# Shaping a minibinder against sand fly mL53

A phenylalanine on one of the target's helices is the landmark of this site, touched by both helices of the starting 63-residue minibinder. The target is large ribosomal subunit protein mL53 from Phlebotominae, or possibly one domain of it.

Target sequence: MFRSGTITRSGGLFSAIAKHSKLINIKPVNRITFQFDPFSKNSTELRRFIFQYSIERVKATNVNCKYRTNIVCDGSPPQVVFDLTKPSGEKEKLTILCENLTCLELLQLTNKHIGQYVVEPEETSKVPLTKSAKAVQKQTKRR

Starting binder: NQALAELFKAGLLLIIQIMAEKMAQASDGEEERVQQQAFEMQDEHAAFMNRYKRKVDELEANQ

The predicted pose of the binder on its target:
């Protein structure tokens, strides 16, 4: 069932990836380390994930974040490590073993976990609500 | 081989940089196309590098 994106149509998968890519916010992230064997088929989804984090919109959310790409040749499972700073100033290291995870699943996991540490909770809630109020106004008029 | 893996990395990072710049210039209606193109370019690069490595491995095994 969750493989339906690859079965039904590629357009649906790319739309979902683009949607979640727009949600990426690396403000709490000091360093991202991608590690994979490029000759392993297991690395395909991580490589696609790297592209999403390399988009300029994403990099603009934290210009101080350092990106590292480590290449191995031994067939080791792909992984990504996030060096995070919590709002309190405490450091945290998030390691995700990417074996058997799709690019979309990686985006969903990282957006959920890292998003917890974004510093602007009241501003985030307010901005989406404002946009919804405008849409409702227009809908009512259209009737 | 490590040298081939570093070449793979260099090509991958170049493709990612090019496509990330293209994404920055894309309108909202173009984002899916740029995503698809980026995946296609990565897949073609990977396929090429894997074929090249296989050919090198064959030549070394026949020596």
């Amino acid at each position: 069932m969750f493989r339906s994106g690859t079965i039904t149509r590629s357009g649906g998968l790319f739309s979902a990836i683009a949607k979640h890519s727009k949600l990426i916010n690396i403000k709490p992230v000091n360093r991202i380390t991608f590690q994979f064997d490029p000759f392993s088929k297991n690395s395909t989804e991580l490589r696609r994930f790297i592209f999403q984090y390399s988009i300029e919109r994403v990099k603009a959310t934290n210009v101080n974040c350092k990106y590292r790409t480590n290449i191995v040749c031994d067939g080791s499972p792909p992984q990504v490590v996030f060096d995070l700073t919590k709002p309190s100033g405490e450091k945290e290291k998030l390691t995700i073993l990417c074996e058997n995870l799709t690019c979309l699943e990686l985006l969903q996991l990282t957006n959920k976990h890292i998003g917890q540490y974004v510093v602007e909770p009241e501003e985030t809630s307010k901005v989406p609500l404002t946009k919804s109020a405008k849409a409702v106004q227009k809908q009512t008029k259209r009737r | 081989n490590q040298a081939l893996a570093e070449l793979f990395k260099a090509g991958l990072l170049l493709i990612i940089q090019i496509m990330a710049e293209k994404m920055a210039q894309a309108s909202d209606g173009e984002e899916e196309r740029v995503q698809q193109q980026a995946f296609e370019m990565q897949d073609e690069h990977a396929a090429f590098m894997n074929r090249y490595k296989r050919k090198v491995d064959e030549l070394e095994a026949n020596q």

Nothing here is measured: all structures and binding effects are computational predictions. The landmark is the target's F51. Each variant swaps binder residues in the baseline, the best design so far, and is compared with it.

## 1. A24→K/A38→R

Problem: What is the predicted binding consequence of A24→K/A38→R?

Solution: Greatly reduced binding, so the baseline stays. On binder helix 1, A24 only grazes the target's E56, whereas lysine forms a salt bridge with it. On helix 2, arginine lies against the target's F51, as alanine does. A bulky charge may suit that hydrophobic spot poorly, but neither swap is tested alone.

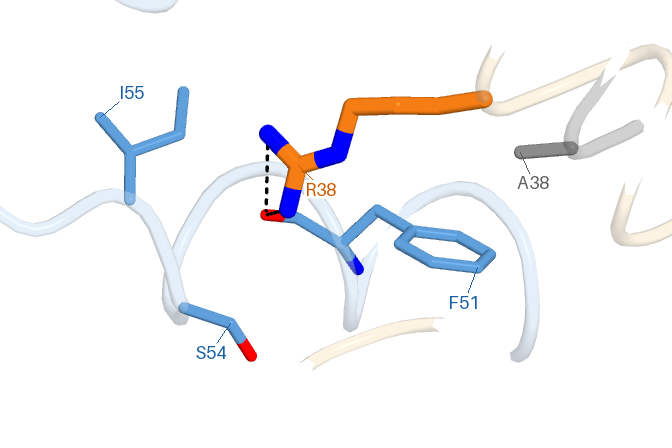
A38→R near the target's F51, S54 and I55, with the old side chain gray, the new one orange and target residues blue. Throughout, dashed lines are the polar contacts of just the one model drawn; the text counts only contacts that most of the models share.

## 2. Q35→L

Problem: What verdict does the prediction give Q35→L?

Solution: Favourable; binding goes up, and L35 joins the baseline. Glutamine on helix 2 touches the target's F14 and hydrogen-bonds to its Q52. Leucine gives up that bond but nestles among the target's F14, I17 and F51, suggesting that this patch values nonpolar packing more. The binder's Q42 also gains a hydrogen bond to the backbone of target R47.

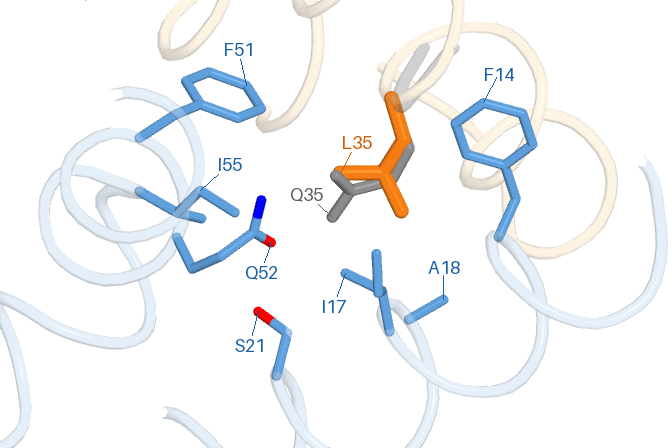
Q35→L among the target's F14, I17, F51 and Q52.

## 3. K53→F

Problem: Is K53→F a predicted gain, loss or neutral change?

Solution: A loss, and K53 stays. Lysine and phenylalanine both rest against F39 in a target loop, so the contacts do not explain the drop.

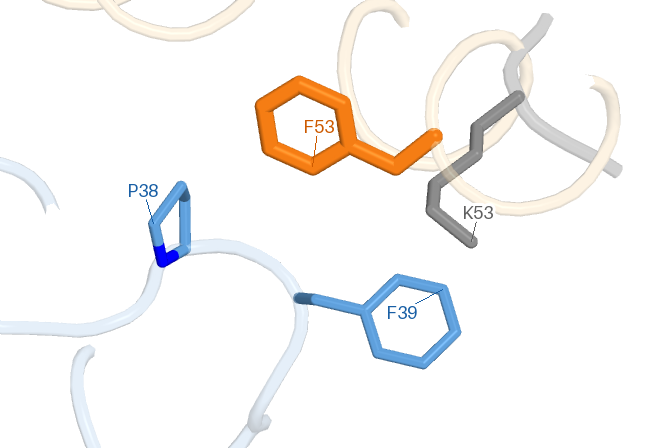
K53→F beside the target's P38 and F39.

## 4. Q2→R

Problem: Gain, loss or no change in modelled binding from Q2→R?

Solution: A gain, carried forward. Glutamine, at the start of helix 1, hardly reaches the target's C73. Arginine packs against it and hydrogen-bonds to the backbone of target I71. Its length probably brings a hydrogen-bond donor within reach of that strand.

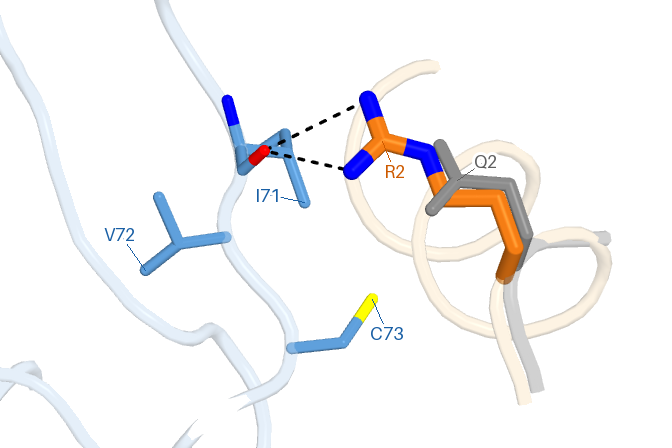
Q2→R beside the target's I71, V72 and C73.

## 5. N50→H

Problem: How does predicted binding shift, if at all, with N50→H?

Solution: It hardly shifts, so the baseline keeps N50. Asparagine on helix 2 brushes the target's F39, and histidine settles more fully against it. That extra contact alone seems worth little.

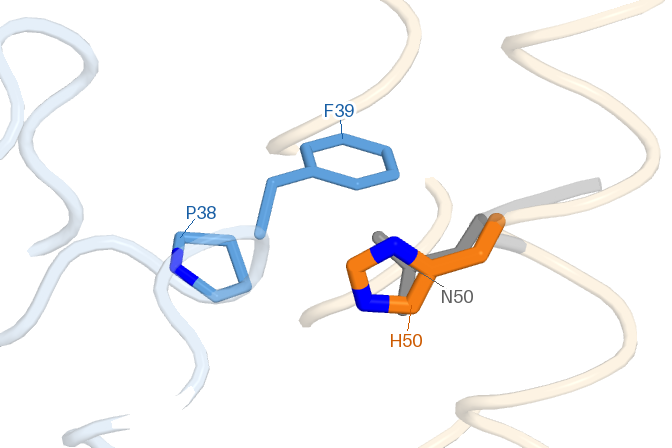
N50→H beside the target's P38 and F39.

## 6. L4→F/E32→H

Problem: What does L4→F/E32→H mean for expected binding?

Solution: Much weaker binding; both swaps are dropped. Phenylalanine at position 4 meets the target's F39, just as leucine does. E32, on helix 2, lies against the target's F14 and S15, while histidine keeps only F14. Losing S15 may matter, though the larger ring at position 4 could share the blame.

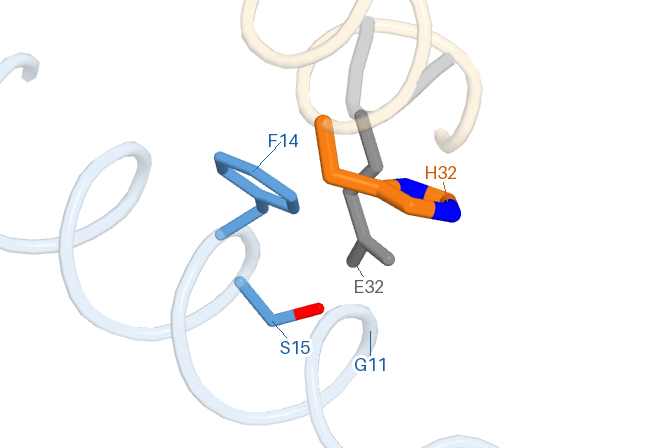
E32→H near the target's G11, F14 and S15.

## 7. Q42→M/N50→H

Problem: What is the computed verdict on Q42→M/N50→H?

Solution: Favourable; binding rises, and both swaps enter the baseline. Q42 touches the target's R47 and bonds to its backbone. Methionine trades that bond for packing across the target's R47, R48 and F51, a good use of a flexible nonpolar chain. H50 lies on the target's F39 and now hydrogen-bonds to the backbone of its P38.

Elsewhere, binder F8 gains target F36, while binder R2 and A5 lose target C73 and P38, respectively. Because N50→H alone is neutral, methionine is the likelier driver, though the two may cooperate.

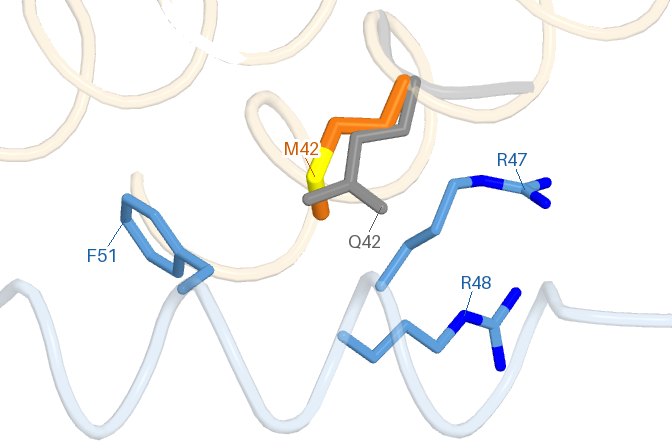
Q42→M against the target's R47, R48 and F51.

## 8. E32→S/K53→W

Problem: Would you label E32→S/K53→W a predicted gain, loss or neutral change?

Solution: A large loss, and the baseline stands. E32 normally touches the target's F14 and hydrogen-bonds to its S15, while K53 rests on its F39. The variant cannot be placed reliably on the target, so its contacts are unknown, and either swap could be responsible.

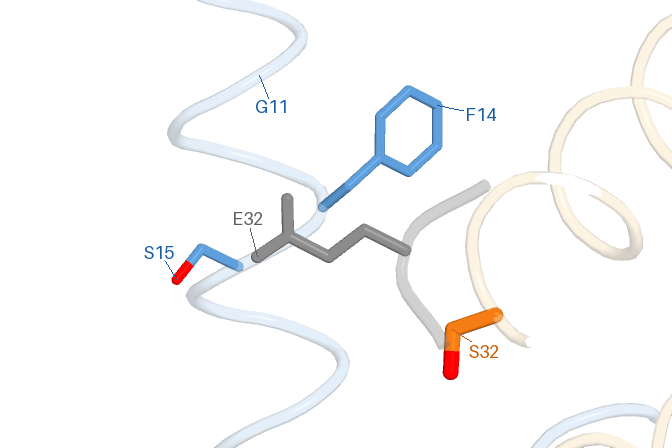
E32→S, laid onto the baseline's pose, near the target's G11, F14 and S15.

## 9. Q36→E

Problem: Gain, loss or no change in predicted binding from Q36→E?

Solution: Essentially no change, so Q36 remains. Both side chains lean on the target's F14 from helix 2. They are similar in shape, and the added charge appears to be tolerated.

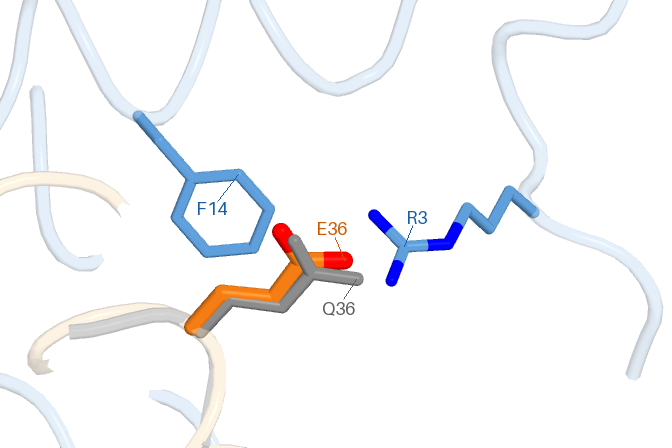
Q36→E near the target's R3 and F14.

## 10. L35→E

Problem: Which way, if any, does modelled binding move with L35→E?

Solution: Downward, so leucine stays. Glutamate keeps the target's F14 and I17 but loses its F51. Binder M42 also leaves F51, and binder F8 loses target F36 and R47, although R2 regains target C73. Placing a charge in this hydrophobic patch is probably costly.

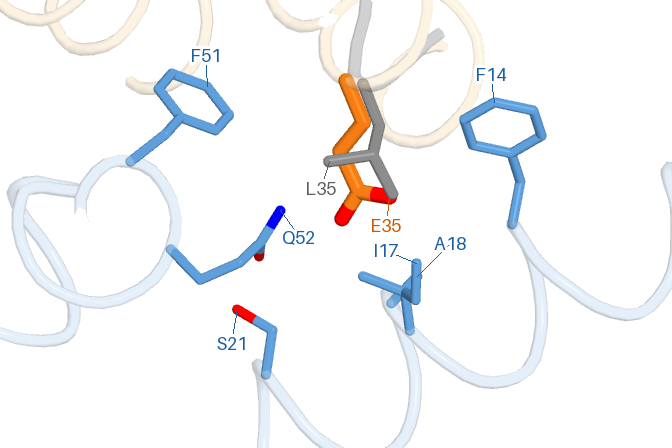
L35→E among the target's F14, I17, F51 and Q52.

## 11. K9→H

Problem: How would you summarise the predicted effect of K9→H?

Solution: Reduced binding; K9 is kept. Lysine on helix 1 packs against the target's strand residues T69 and I71 and hydrogen-bonds to the T69 backbone. Histidine keeps the packing without the bond, perhaps for lack of reach. Binder A5 regains target P38, but binder F8 and L12 both lose target F36, and F8 also loses target R47.

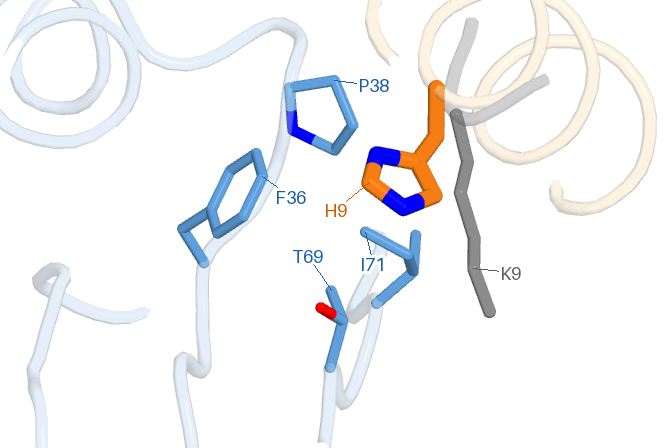
K9→H near the target's F36, P38, T69 and I71.

## 12. F8→M/E32→N

Problem: What verdict would you expect for F8→M/E32→N?

Solution: Strongly unfavourable; predicted binding falls, and neither swap is kept. F8, on helix 1, spans the target's F36, P38, F39 and R47, whereas methionine reaches only P38 and F39. Asparagine at position 32 retains target F14 and the hydrogen bond to S15, but packs less against that serine. Losing the broad ring, the glutamate or both could explain the fall.

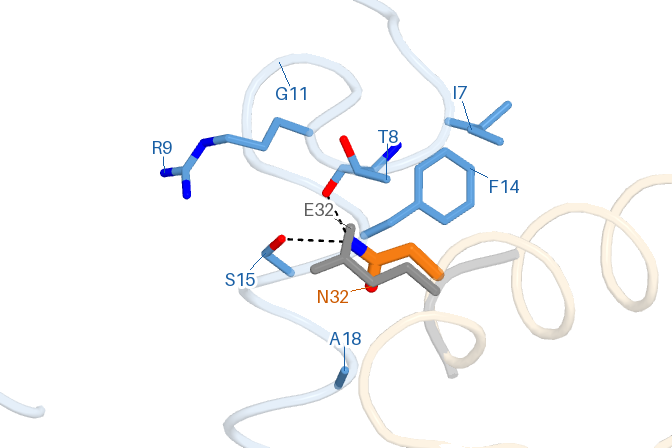
E32→N near the target's G11, F14, S15 and A18.

## 13. L35→Y/M42→L

Problem: Does L35→Y/M42→L count as gain, loss or neutral in the prediction?

Solution: A loss, leaving the baseline intact. Tyrosine keeps the partners of L35, adds the target's A18, Q52 and I55, and hydrogen-bonds to its S21. Leucine at position 42, however, holds target R48 while losing R47 and F51. Binder F8 also loses target F36, and binder M23 loses F51. Wider contact at one position need not improve the whole, though neither swap is isolated.

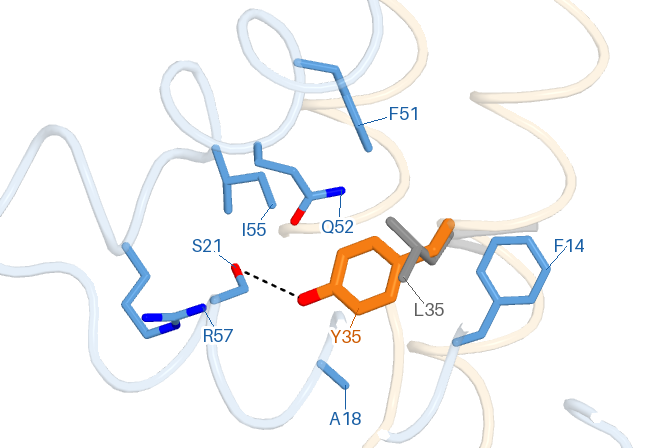
L35→Y among the target's F14, A18, S21, F51, Q52 and I55.

## 14. D43→T

Problem: Gain, loss or no change in computed binding from D43→T?

Solution: A large loss, so D43 stays. This aspartate on helix 2 forms a salt bridge with the target's R48, which uncharged threonine cannot do. No dependable bound arrangement emerges for the variant, suggesting that the charge pair helps anchor the binder.

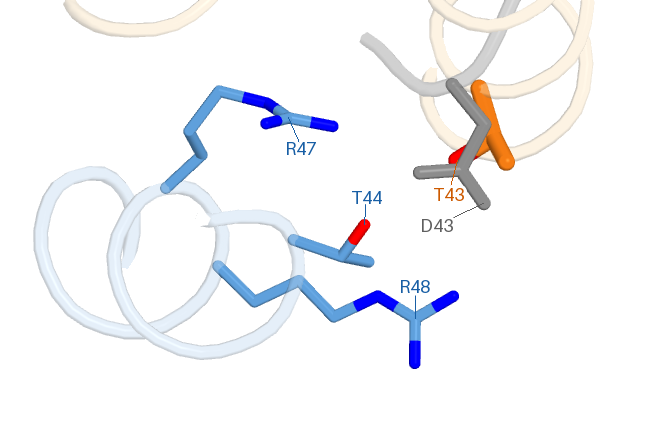
D43→T, laid onto the baseline's pose, near the target's T44, R47 and R48.

## 15. I16→R/M19→Y

Problem: How is binding expected to shift, if at all, with I16→R/M19→Y?

Solution: Sharply downward, and both swaps are discarded. On helix 1, I16 covers the target's I50 and F51; arginine keeps F51 but exchanges I50 for S54. M19 touches target F51, and tyrosine adds I55 and a hydrogen bond to Q52. Binder I15 gains F51, but M23 and L35 lose it, and K9 loses its bond to target T69. Together, these larger, more polar side chains seem to disturb the hydrophobic centre.

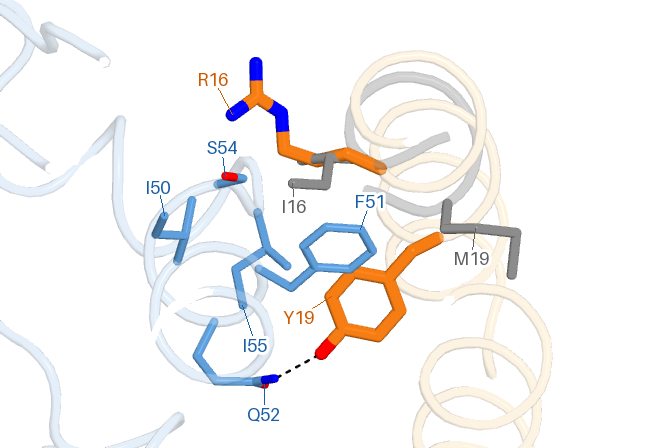
I16→R/M19→Y around the target's I50, F51, Q52, S54 and I55.

## 16. A38→V

Problem: What consequence does A38→V have for predicted binding?

Solution: Binding is about unaltered, and A38 remains. Valine, like alanine, sits against the target's F51. Binder L35 gains target A18 while binder M42 loses F51, so the extra bulk may simply redistribute the packing.

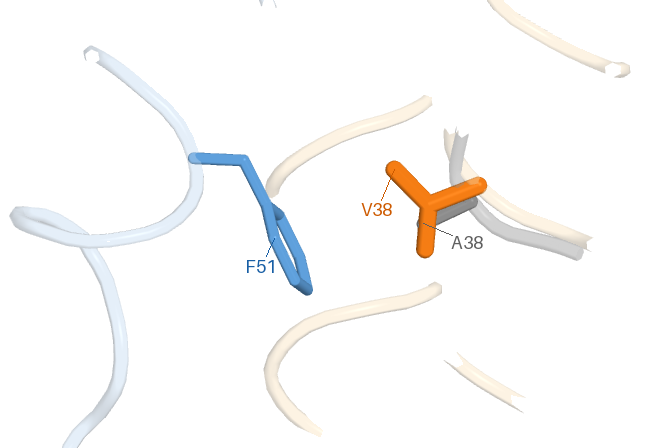
A38→V beside the target's F51.

## What this target wants

The best design is variant 7, which carries Q2→R/Q35→L/Q42→M/N50→H. It is predicted to bind far better than the start, with a confidently modelled interface.

Final binder: NRALAELFKAGLLLIIQIMAEKMAQASDGEEERVLQQAFEMMDEHAAFMHRYKRKVDELEANQ

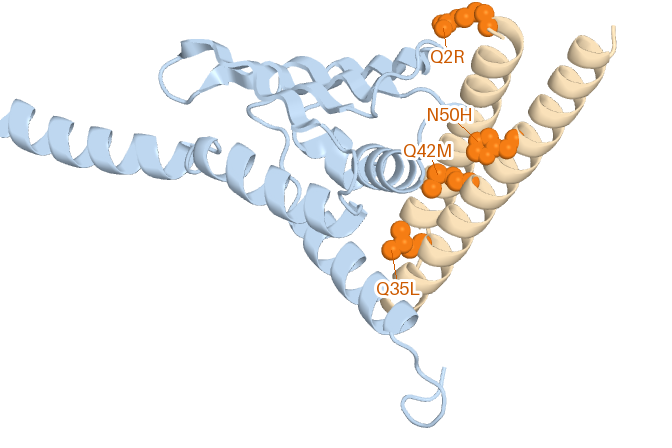
The final complex, with the target pale blue, the binder pale orange and side chains that differ from the start as orange spheres.

The predictions favour nonpolar side chains around the target's F51: binder I16, M19, M23, L35 and M42, with small alanine or valine at position 38. Leucine beats both glutamine and glutamate at position 35. In the model, the binder's aromatic F8 covers the target's F36, P38 and F39, while the binder's own F39 meets target F14, I17 and R48.

Around this centre, the predictions favour long hydrogen-bond donors at binder R2 and K9, reaching the backbone of target I71 and T69, and an acidic D43 opposite target R48. Binder E32 is best left beside target S15, although it is only ever swapped alongside another residue. Binder positions 36 and 50 seem more tolerant.

The predictions argue against putting charge near the target's F51, removing the binder's charge at position 43, or replacing its K53 with an aromatic ring. A new salt bridge or hydrogen bond is no guarantee of improvement, especially when the surrounding packing suffers.